# Reshaping a minibinder against a HicA family toxin

The target, a type II toxin-antitoxin system HicA family toxin from Spirochaetales: MPSKLTKLIQKMQSQPNNISFDELCYVLEHIGCVKHATGGSHFVFKIPNASLMLSVPKHKPVKATYIRQAFKIFSLEEKLDEED

The starting binder, 75 residues in three helices: MSEEEKLAEIFKQFLKGLKEARKKVSRKKFIQILKTYLEVFKINEKESKNPKEKEIFRAVIRSLEEMLKAVEEDD

A model of the two together, with the target as the first chain:
Amino acid sequence: MPSKLTKLIQKMQSQPNNISFDELCYVLEHIGCVKHATGGSHFVFKIPNASLMLSVPKHKPVKATYIRQAFKIFSLEEKLDEED
Amino acid sequence: MSEEEKLAEIFKQFLKGLKEARKKVSRKKFIQILKTYLEVFKINEKESKNPKEKEIFRAVIRSLEEMLKAVEEDD
């Protein structure tokens, strides 16, 4: 049975237009991101000691483009392969 | 420190780290990373309604474009 993390990454891949901000936060924080509520209109997710980050608008809903960006930047496809 | 200044500082540290990472990844991978981040920041800049934030995003975009140009010229 896939983990909750794996299930959410699968959902991000198949349904990028149906991901809540809380679901995105769960995934990014579980892969090592720290969430920074800075800059007034954005959250910044950053892996400490790495040059990987994603800036996501605070506006609702989370647009699919940011879900796809997270997938590319944090190599989430590789996380799916590890669980399989 | 204002919210915009905090954001700019985060992006400065990100850009510094990215320049240092050039040595640690292949040329092809680095180009891919730069193009991915250009897409990210261009969308953020277009969608921002705060003029100071837009300026910060534009500065990051310029820096990424300069890095991309420099890497492509290293043939």

The site spanned a set of target strands carrying His36, His42 and Met53, loops around Gly39, Ser51 and Lys63, and a helical surface with Tyr66, Gln69 and Ile73. The binder's first helix lay along the Gly39 loop and the strands, its second ran past Met53 and the helical surface, and its third met Ser41 and His42.

All structures and binding outcomes here were computed, not measured. Each design added swaps to the running best and was compared with it.

## 1. Position 3

The first swap was glutamate 3 to glutamine. The glutamate had touched the target's Gly39 and Gly40 and hydrogen bonded to the Gly39 backbone. The change was predicted to be neutral and was not kept. Glutamine rested against the target's Thr38 and Gly39 without that bond, suggesting that neither bond nor charge mattered much.

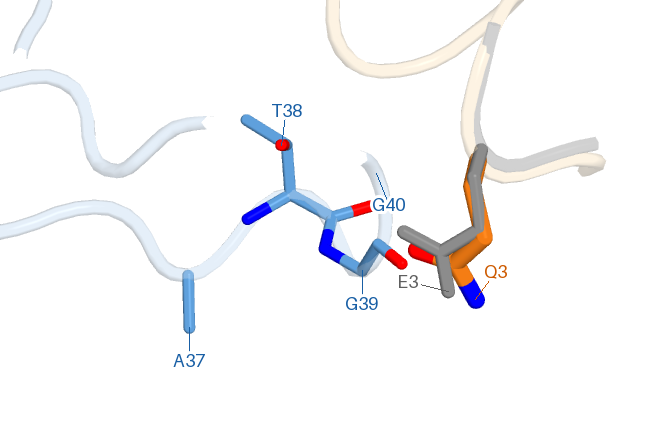
Glutamate 3 to glutamine near the target's Thr38, Gly39 and Gly40, with the old side chain gray, the new one orange and target residues blue. The close-ups each come from a single predicted structure, whose polar contacts are dashed; the discussion ignores those that don't recur across predictions.

## 2. Positions 41 and 57

This design paired phenylalanine 41 to aspartate with phenylalanine 57 to aspartate. The rings had leaned on the target's Met53 and His42, respectively. Computed binding went down, and both swaps were dropped. No reliable pose emerged, but burying charges where oily rings once sat could be costly.

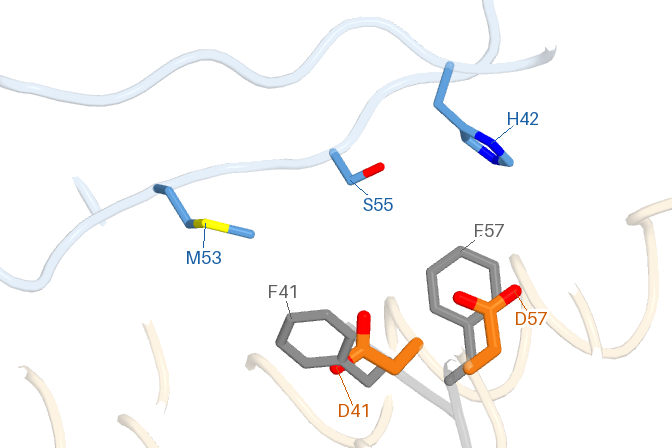
Phenylalanine 41 to aspartate and phenylalanine 57 to aspartate, with the target's His42, Met53 and Ser55.

## 3. Positions 7 and 21

Leucine 7 to proline came with alanine 21 to glycine. The leucine had touched the target's Gly39, while the alanine grazed Ser51. Predicted binding held steady, and neither was kept. Proline met the target's Thr38, glycine made no lasting contact, and binder Phe11 reached target Val44. Both new residues tend to destabilize helices, so these spots seemed forgiving.

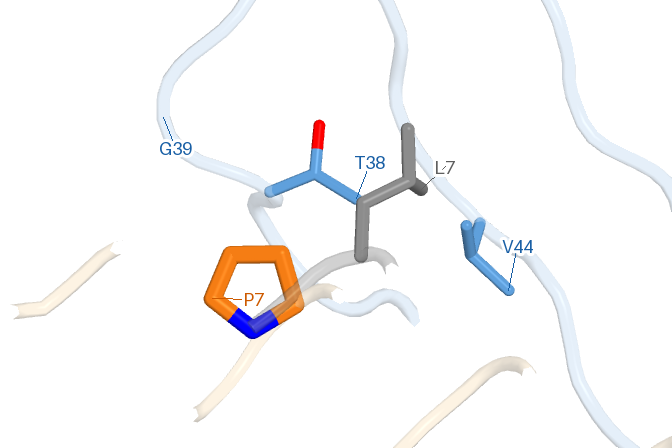
Leucine 7 to proline beside the target's Thr38, Gly39 and Val44.

## 4. Positions 40 and 44

The swaps were valine 40 to asparagine and asparagine 44 to tyrosine. The valine had sat against the target's Gln69 and Ile73, and the asparagine had brushed His42, Ser55 and Tyr66. The predicted effect was negligible, so the running best stood. Binder Asn40 hydrogen bonded to target Gln69, while binder Tyr44 settled against target His42, Ser55 and Tyr66, bonding to the Ser55 backbone. The contacts do not explain the lack of gain.

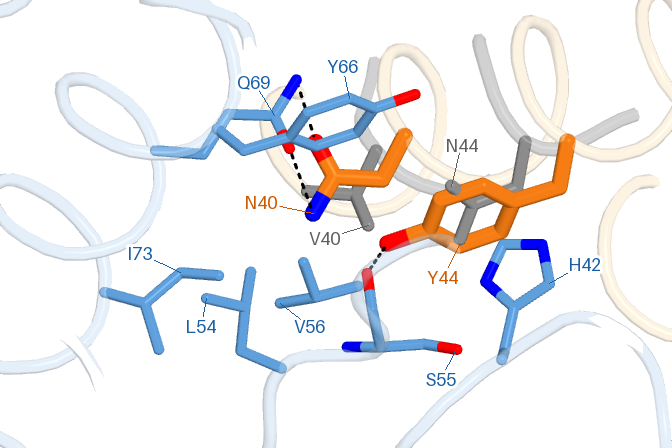
Valine 40 to asparagine and asparagine 44 to tyrosine among the target's His42, Ser55, Tyr66 and Gln69.

## 5. Positions 40 and 47

Valine 40 to isoleucine, at the contact with the target's Gln69 and Ile73, was combined with glutamate 47 to tyrosine. The glutamate had formed a salt bridge with the target's Lys63 and a hydrogen bond with Tyr66. The pair was expected to hurt and was discarded. The binder's placement became uncertain. Losing the salt bridge was a plausible cause, though neither swap was tested alone.

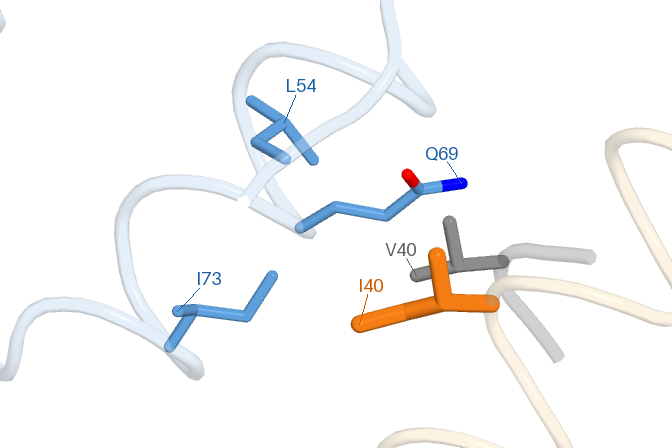
Valine 40 to isoleucine facing the target's Leu54, Gln69 and Ile73.

## 6. Positions 3 and 41

Glutamate 3 to serine altered the contact with the target's Gly39 loop, and phenylalanine 41 to threonine removed a ring from target Met53. Computed binding stayed level, and neither carried forward. Serine still touched target Gly39, but threonine had no regular partner. The backbones of binder Gly17 and Leu18 gained hydrogen bonds to target Ser51, perhaps compensating for a ring that appeared dispensable.

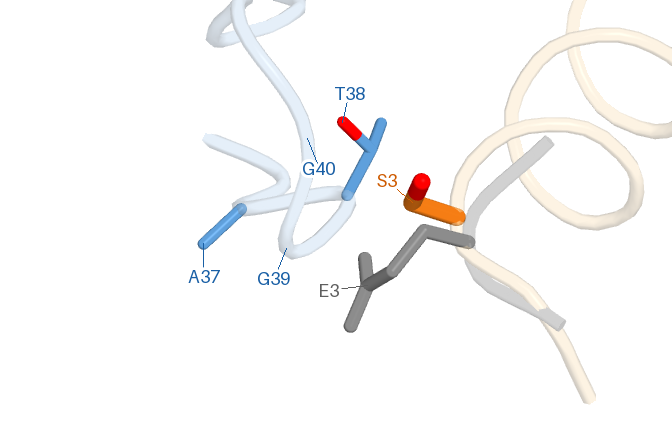
Glutamate 3 to serine along the target's Ala37, Thr38, Gly39 and Gly40.

## 7. Positions 7 and 18

Next came leucine 7 to tyrosine and leucine 18 to glutamine. The former leucine had contacted the target's Gly39, and the latter had skimmed Ser51. The design was predicted to bind about as well and was set aside. Tyrosine lay against the target's Thr38 and Gly40, and glutamine bonded to the Ser51 backbone. Binder Phe14 and Phe41 lost touch with target Ser51 and Met53, respectively, so gains and losses may have cancelled.

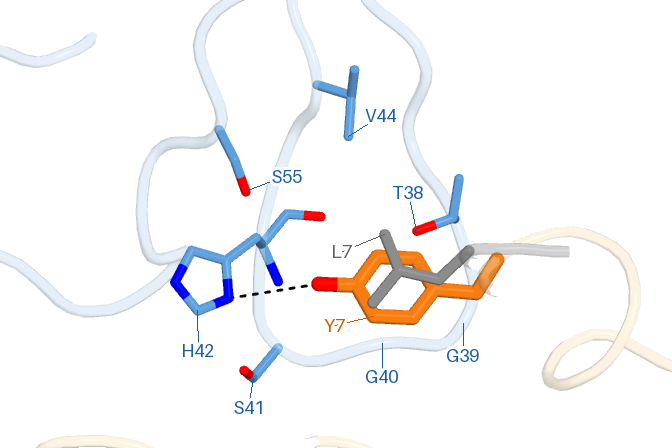
Leucine 7 to tyrosine near the target's Thr38, Gly39 and Gly40.

## 8. Positions 17 and 50

Glycine 17 to glutamine was joined by asparagine 50 to aspartate. The glycine had scarcely reached the target's Ser51, and the asparagine, in a binder loop, had no consistent contact. This design was predicted to bind more tightly and became the running best. Glutamine hydrogen bonded to the target's Lys46 and lay along Asn49, Ala50 and Ser51, while aspartate stayed unengaged. A long polar side chain plausibly filled space that glycine left empty, though the pairing left the credit unsettled.

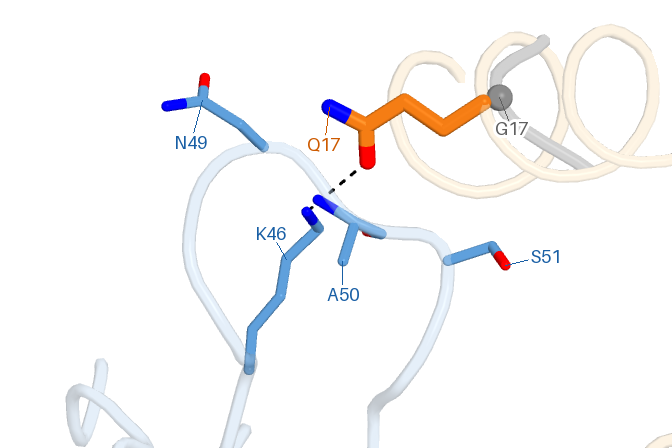
Glycine 17 to glutamine with the target's Lys46, Asn49, Ala50 and Ser51.

## 9. Positions 6 and 14

This design made lysine 6 to leucine and phenylalanine 14 to glutamine. The lysine had only grazed the target's Thr38, whereas the ring had covered Ser51 and Met53. The predicted effect was negative, and both were rejected. With no dependable pose to inspect, one possibility was that a polar amide covered the oily methionine poorly.

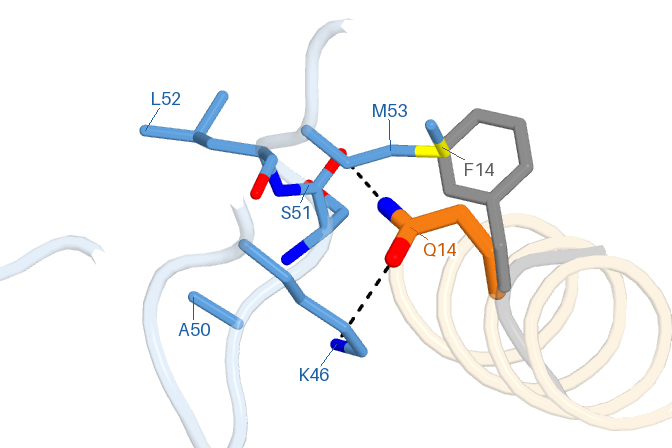
Phenylalanine 14 to glutamine beside the target's Ser51, Leu52 and Met53.

## 10. Positions 3 and 39

Glutamate 3 to isoleucine accompanied glutamate 39 to alanine. In the running best, these glutamates touched the target's Gly39 and, faintly, Gln69. Computed binding was essentially unchanged, and neither swap stayed. Isoleucine met the target's Thr38 and Gly39, alanine had no steady partner, and binder Asn44 moved its hydrogen bond from target Ser55 to Tyr66. Neither charge seemed important.

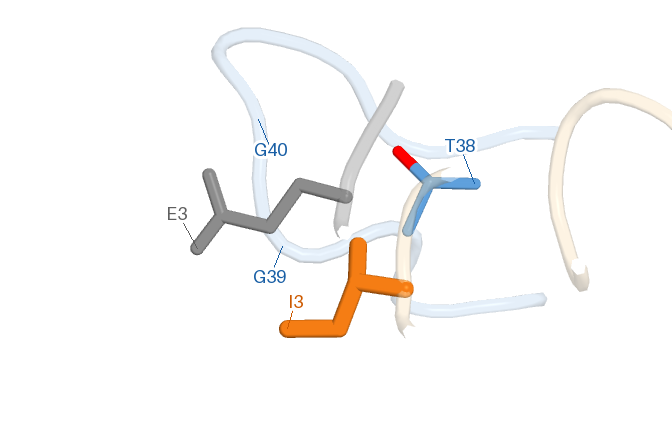
Glutamate 3 to isoleucine next to the target's Thr38, Gly39 and Gly40.

## 11. Positions 3 and 6

Here the swaps were glutamate 3 to arginine and lysine 6 to proline, at residues touching the target's Gly39 and brushing Thr38, respectively. They were predicted to be neutral and were not retained. The arginine's backbone bonded to that of target Ala37, and proline just reached target Thr38. Tolerating both a reversed charge and a proline suggested that this end of the helix demanded little.

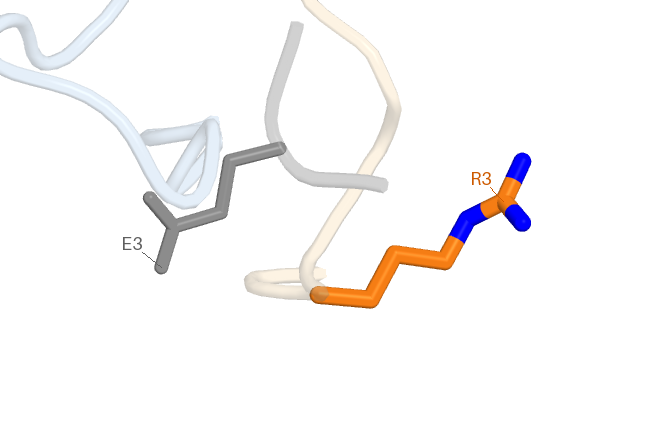
Glutamate 3 to arginine, with the old binder laid onto the new pose and no target residue near enough to draw.

## 12. Positions 3 and 37

Glutamate 3 to methionine, beside the target's Gly39, was tested with tyrosine 37 to leucine. The tyrosine had hydrogen bonded to the backbone of target Ser51 and Met53 and pressed against Met53 and Ile73. The design was predicted to bind far more weakly and was abandoned. It could not be placed with confidence. Given the tolerance at position 3, the likelier cause was leucine, whose side chain cannot hydrogen bond.

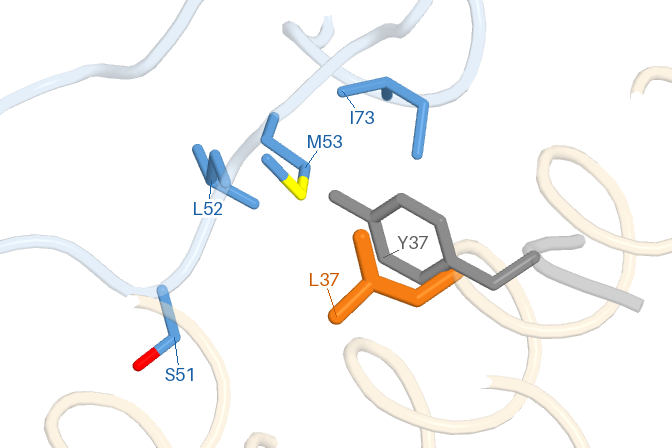
Tyrosine 37 to leucine with the target's Ser51, Leu52, Met53 and Ile73.

## 13. Positions 44 and 47

Asparagine 44 to isoleucine was paired with glutamate 47 to tyrosine. The asparagine had bonded to the target's Ser55, and the glutamate to Lys63 and Tyr66. Computed binding fell sharply, leaving the running best in place. No trustworthy pose was found. The tyrosine swap, shared with design 5, again cast suspicion on the lost salt bridge, though oily isoleucine may also have suited this polar patch poorly.

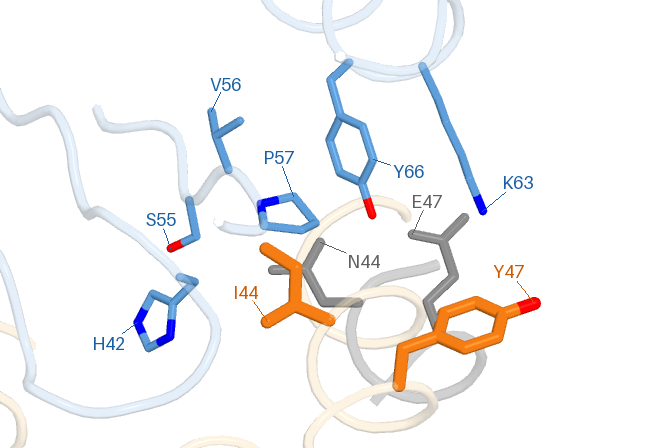
Asparagine 44 to isoleucine and glutamate 47 to tyrosine near the target's Ser55, Lys63 and Tyr66.

## 14. Positions 3 and 40

This design combined glutamate 3 to leucine, at the target's Gly39, with valine 40 to glutamate, where valine now touched target Leu54 and Gln69. It was expected neither to help nor to hurt, and was not kept. Leucine touched the target's Thr38 and Gly39, while glutamate met Leu54 and bonded to the Ser55 backbone. Binder Asn44 lost its own bond to that serine, one of several shifts that may have balanced out.

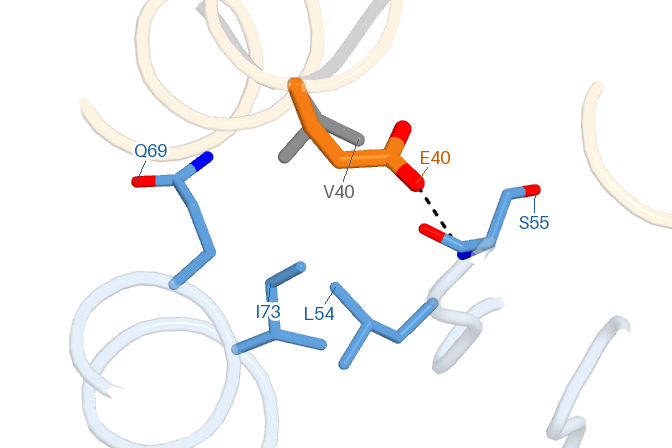
Valine 40 to glutamate among the target's Leu54, Ser55, Gln69 and Ile73.

## 15. Positions 40 and 49

Valine 40 to histidine came with lysine 49 to threonine. The valine had rested on the target's Leu54 and Gln69, and the lysine, in a loop, had no lasting partner. The predicted effect was strongly positive, making this the running best.

Histidine nestled against the target's Leu54, Ser55, Tyr66 and Gln69, hydrogen bonding to both Gln69 and the Ser55 backbone. Threonine stayed clear, while binder Ile43 reached target Tyr66. Asparagine and glutamate at position 40 had each made only one of those bonds, so a ring offering both was a likely explanation, although histidine was never tested alone.

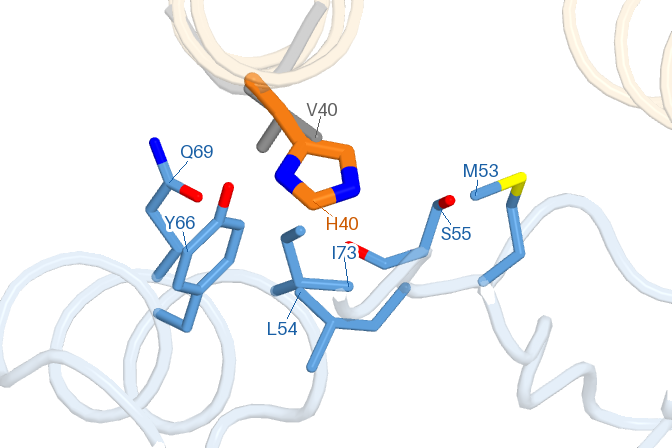
Valine 40 to histidine surrounded by the target's Leu54, Ser55, Tyr66 and Gln69.

## 16. Positions 10 and 44

The swaps were isoleucine 10 to leucine and asparagine 44 to serine. The isoleucine had touched the target's His36, and the asparagine had bonded to His42 and Ser55. Computed binding went up, and both entered the running best.

Leucine spread across the target's His36, Val44, Lys46 and Met53, while serine barely reached the target. Binder Thr49, Asp50 and Glu53 gained contacts with target Ser41, Gly40 and Thr38, respectively, as a few others lapsed. Leucine's different branching may have fitted the strands better, or the smaller serine may have let the binder settle.

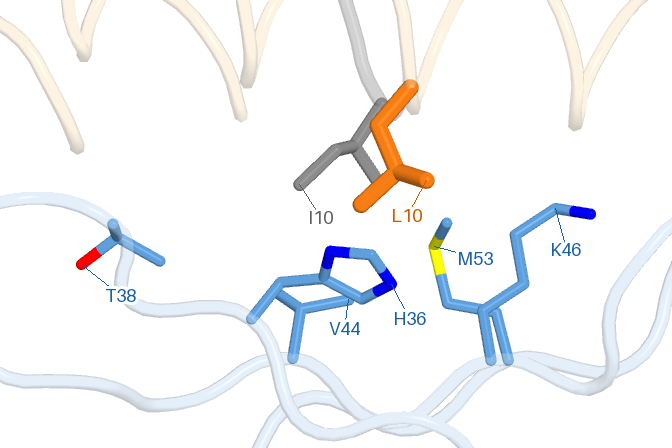
Isoleucine 10 to leucine against the target's His36, Val44, Lys46 and Met53.

## 17. Position 17

Glutamine 17 to histidine replaced a residue that lay along the target's Asn49, Ala50 and Ser51 and bonded to Lys46 and the Ala50 backbone. The swap was predicted to be deleterious, so glutamine stayed. Histidine preserved everything except the bond to target Lys46, suggesting that this bond mattered.

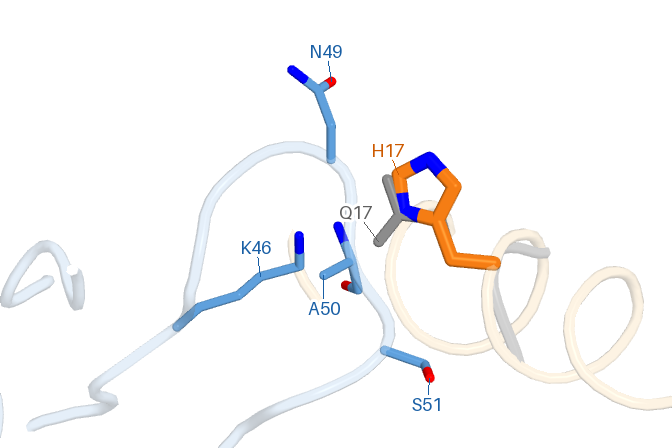
Glutamine 17 to histidine beside the target's Lys46, Asn49, Ala50 and Ser51.

## 18. Position 4

Glutamate 4 to histidine changed a residue with no regular target contact. It was predicted to be beneficial and joined the running best. Histidine lay against the target's Gly39 and hydrogen bonded to its backbone, though binder Phe11 lost contact with target Val44. Glycine leaves its backbone exposed, which probably gave the flat ring room to approach.

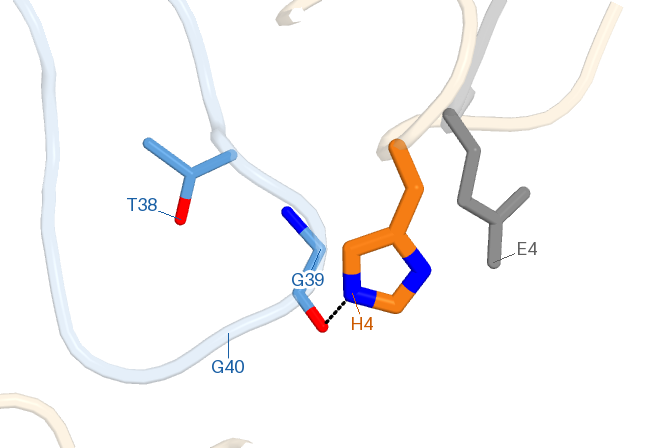
Glutamate 4 to histidine at the target's Thr38, Gly39 and Gly40.

## 19. Position 36

Threonine 36 to leucine enlarged a residue touching the target's Lys72. Computed binding did not appreciably move, and threonine was retained. Leucine reached target Ile73 as well, but that extra oily contact apparently added little.

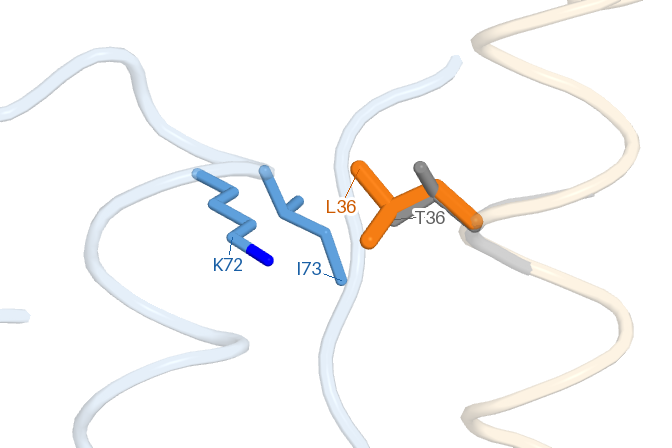
Threonine 36 to leucine next to the target's Lys72 and Ile73.

## The overall best

Design 18 was the best, predicted to bind far more tightly than the start and with a confidently modelled interface. Its changed residues were His4, Leu10, Gln17, His40, Ser44, Thr49 and Asp50.

Its sequence: MSEHEKLAELFKQFLKQLKEARKKVSRKKFIQILKTYLEHFKISEKESTDPKEKEIFRAVIRSLEEMLKAVEEDD

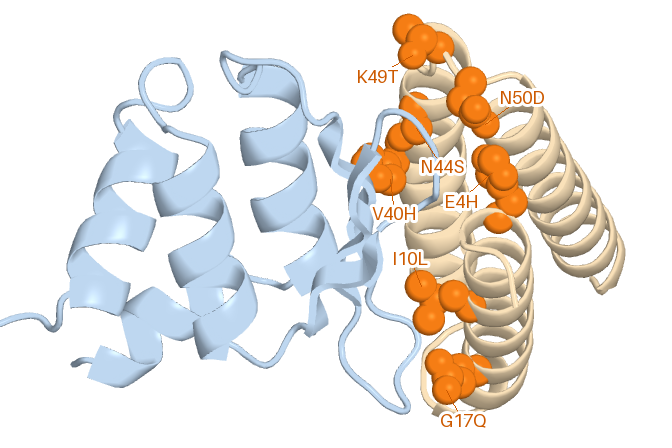
The final complex, target pale blue and binder pale orange, with side chains that differ from the start shown as orange spheres.

## What this target wants

The predictions favored oily cover over the target's strands, ringed by well-placed hydrogen bonds. Binder Leu10, Phe11 and Phe14 covered target Met53, and binder Tyr37 bonded to the neighboring target backbone. Binder Glu47 paired with target Lys63 and Tyr66, while binder Glu53 and Phe57 met target His42.

The clearest preferences, from single swaps, were histidine at binder position 4 against target Gly39, and glutamine at position 17 reaching target Lys46. The largest predicted gain came with histidine at position 40, bridging target Ser55 and Gln69. Serine sufficed at position 44, and positions 3 and 7 accepted very different side chains.

The predictions argued against giving up binder Tyr37, Glu47 or Phe14, or placing aspartates at positions 41 and 57, though all these warnings came from paired swaps. Extra contacts alone often left computed binding unchanged.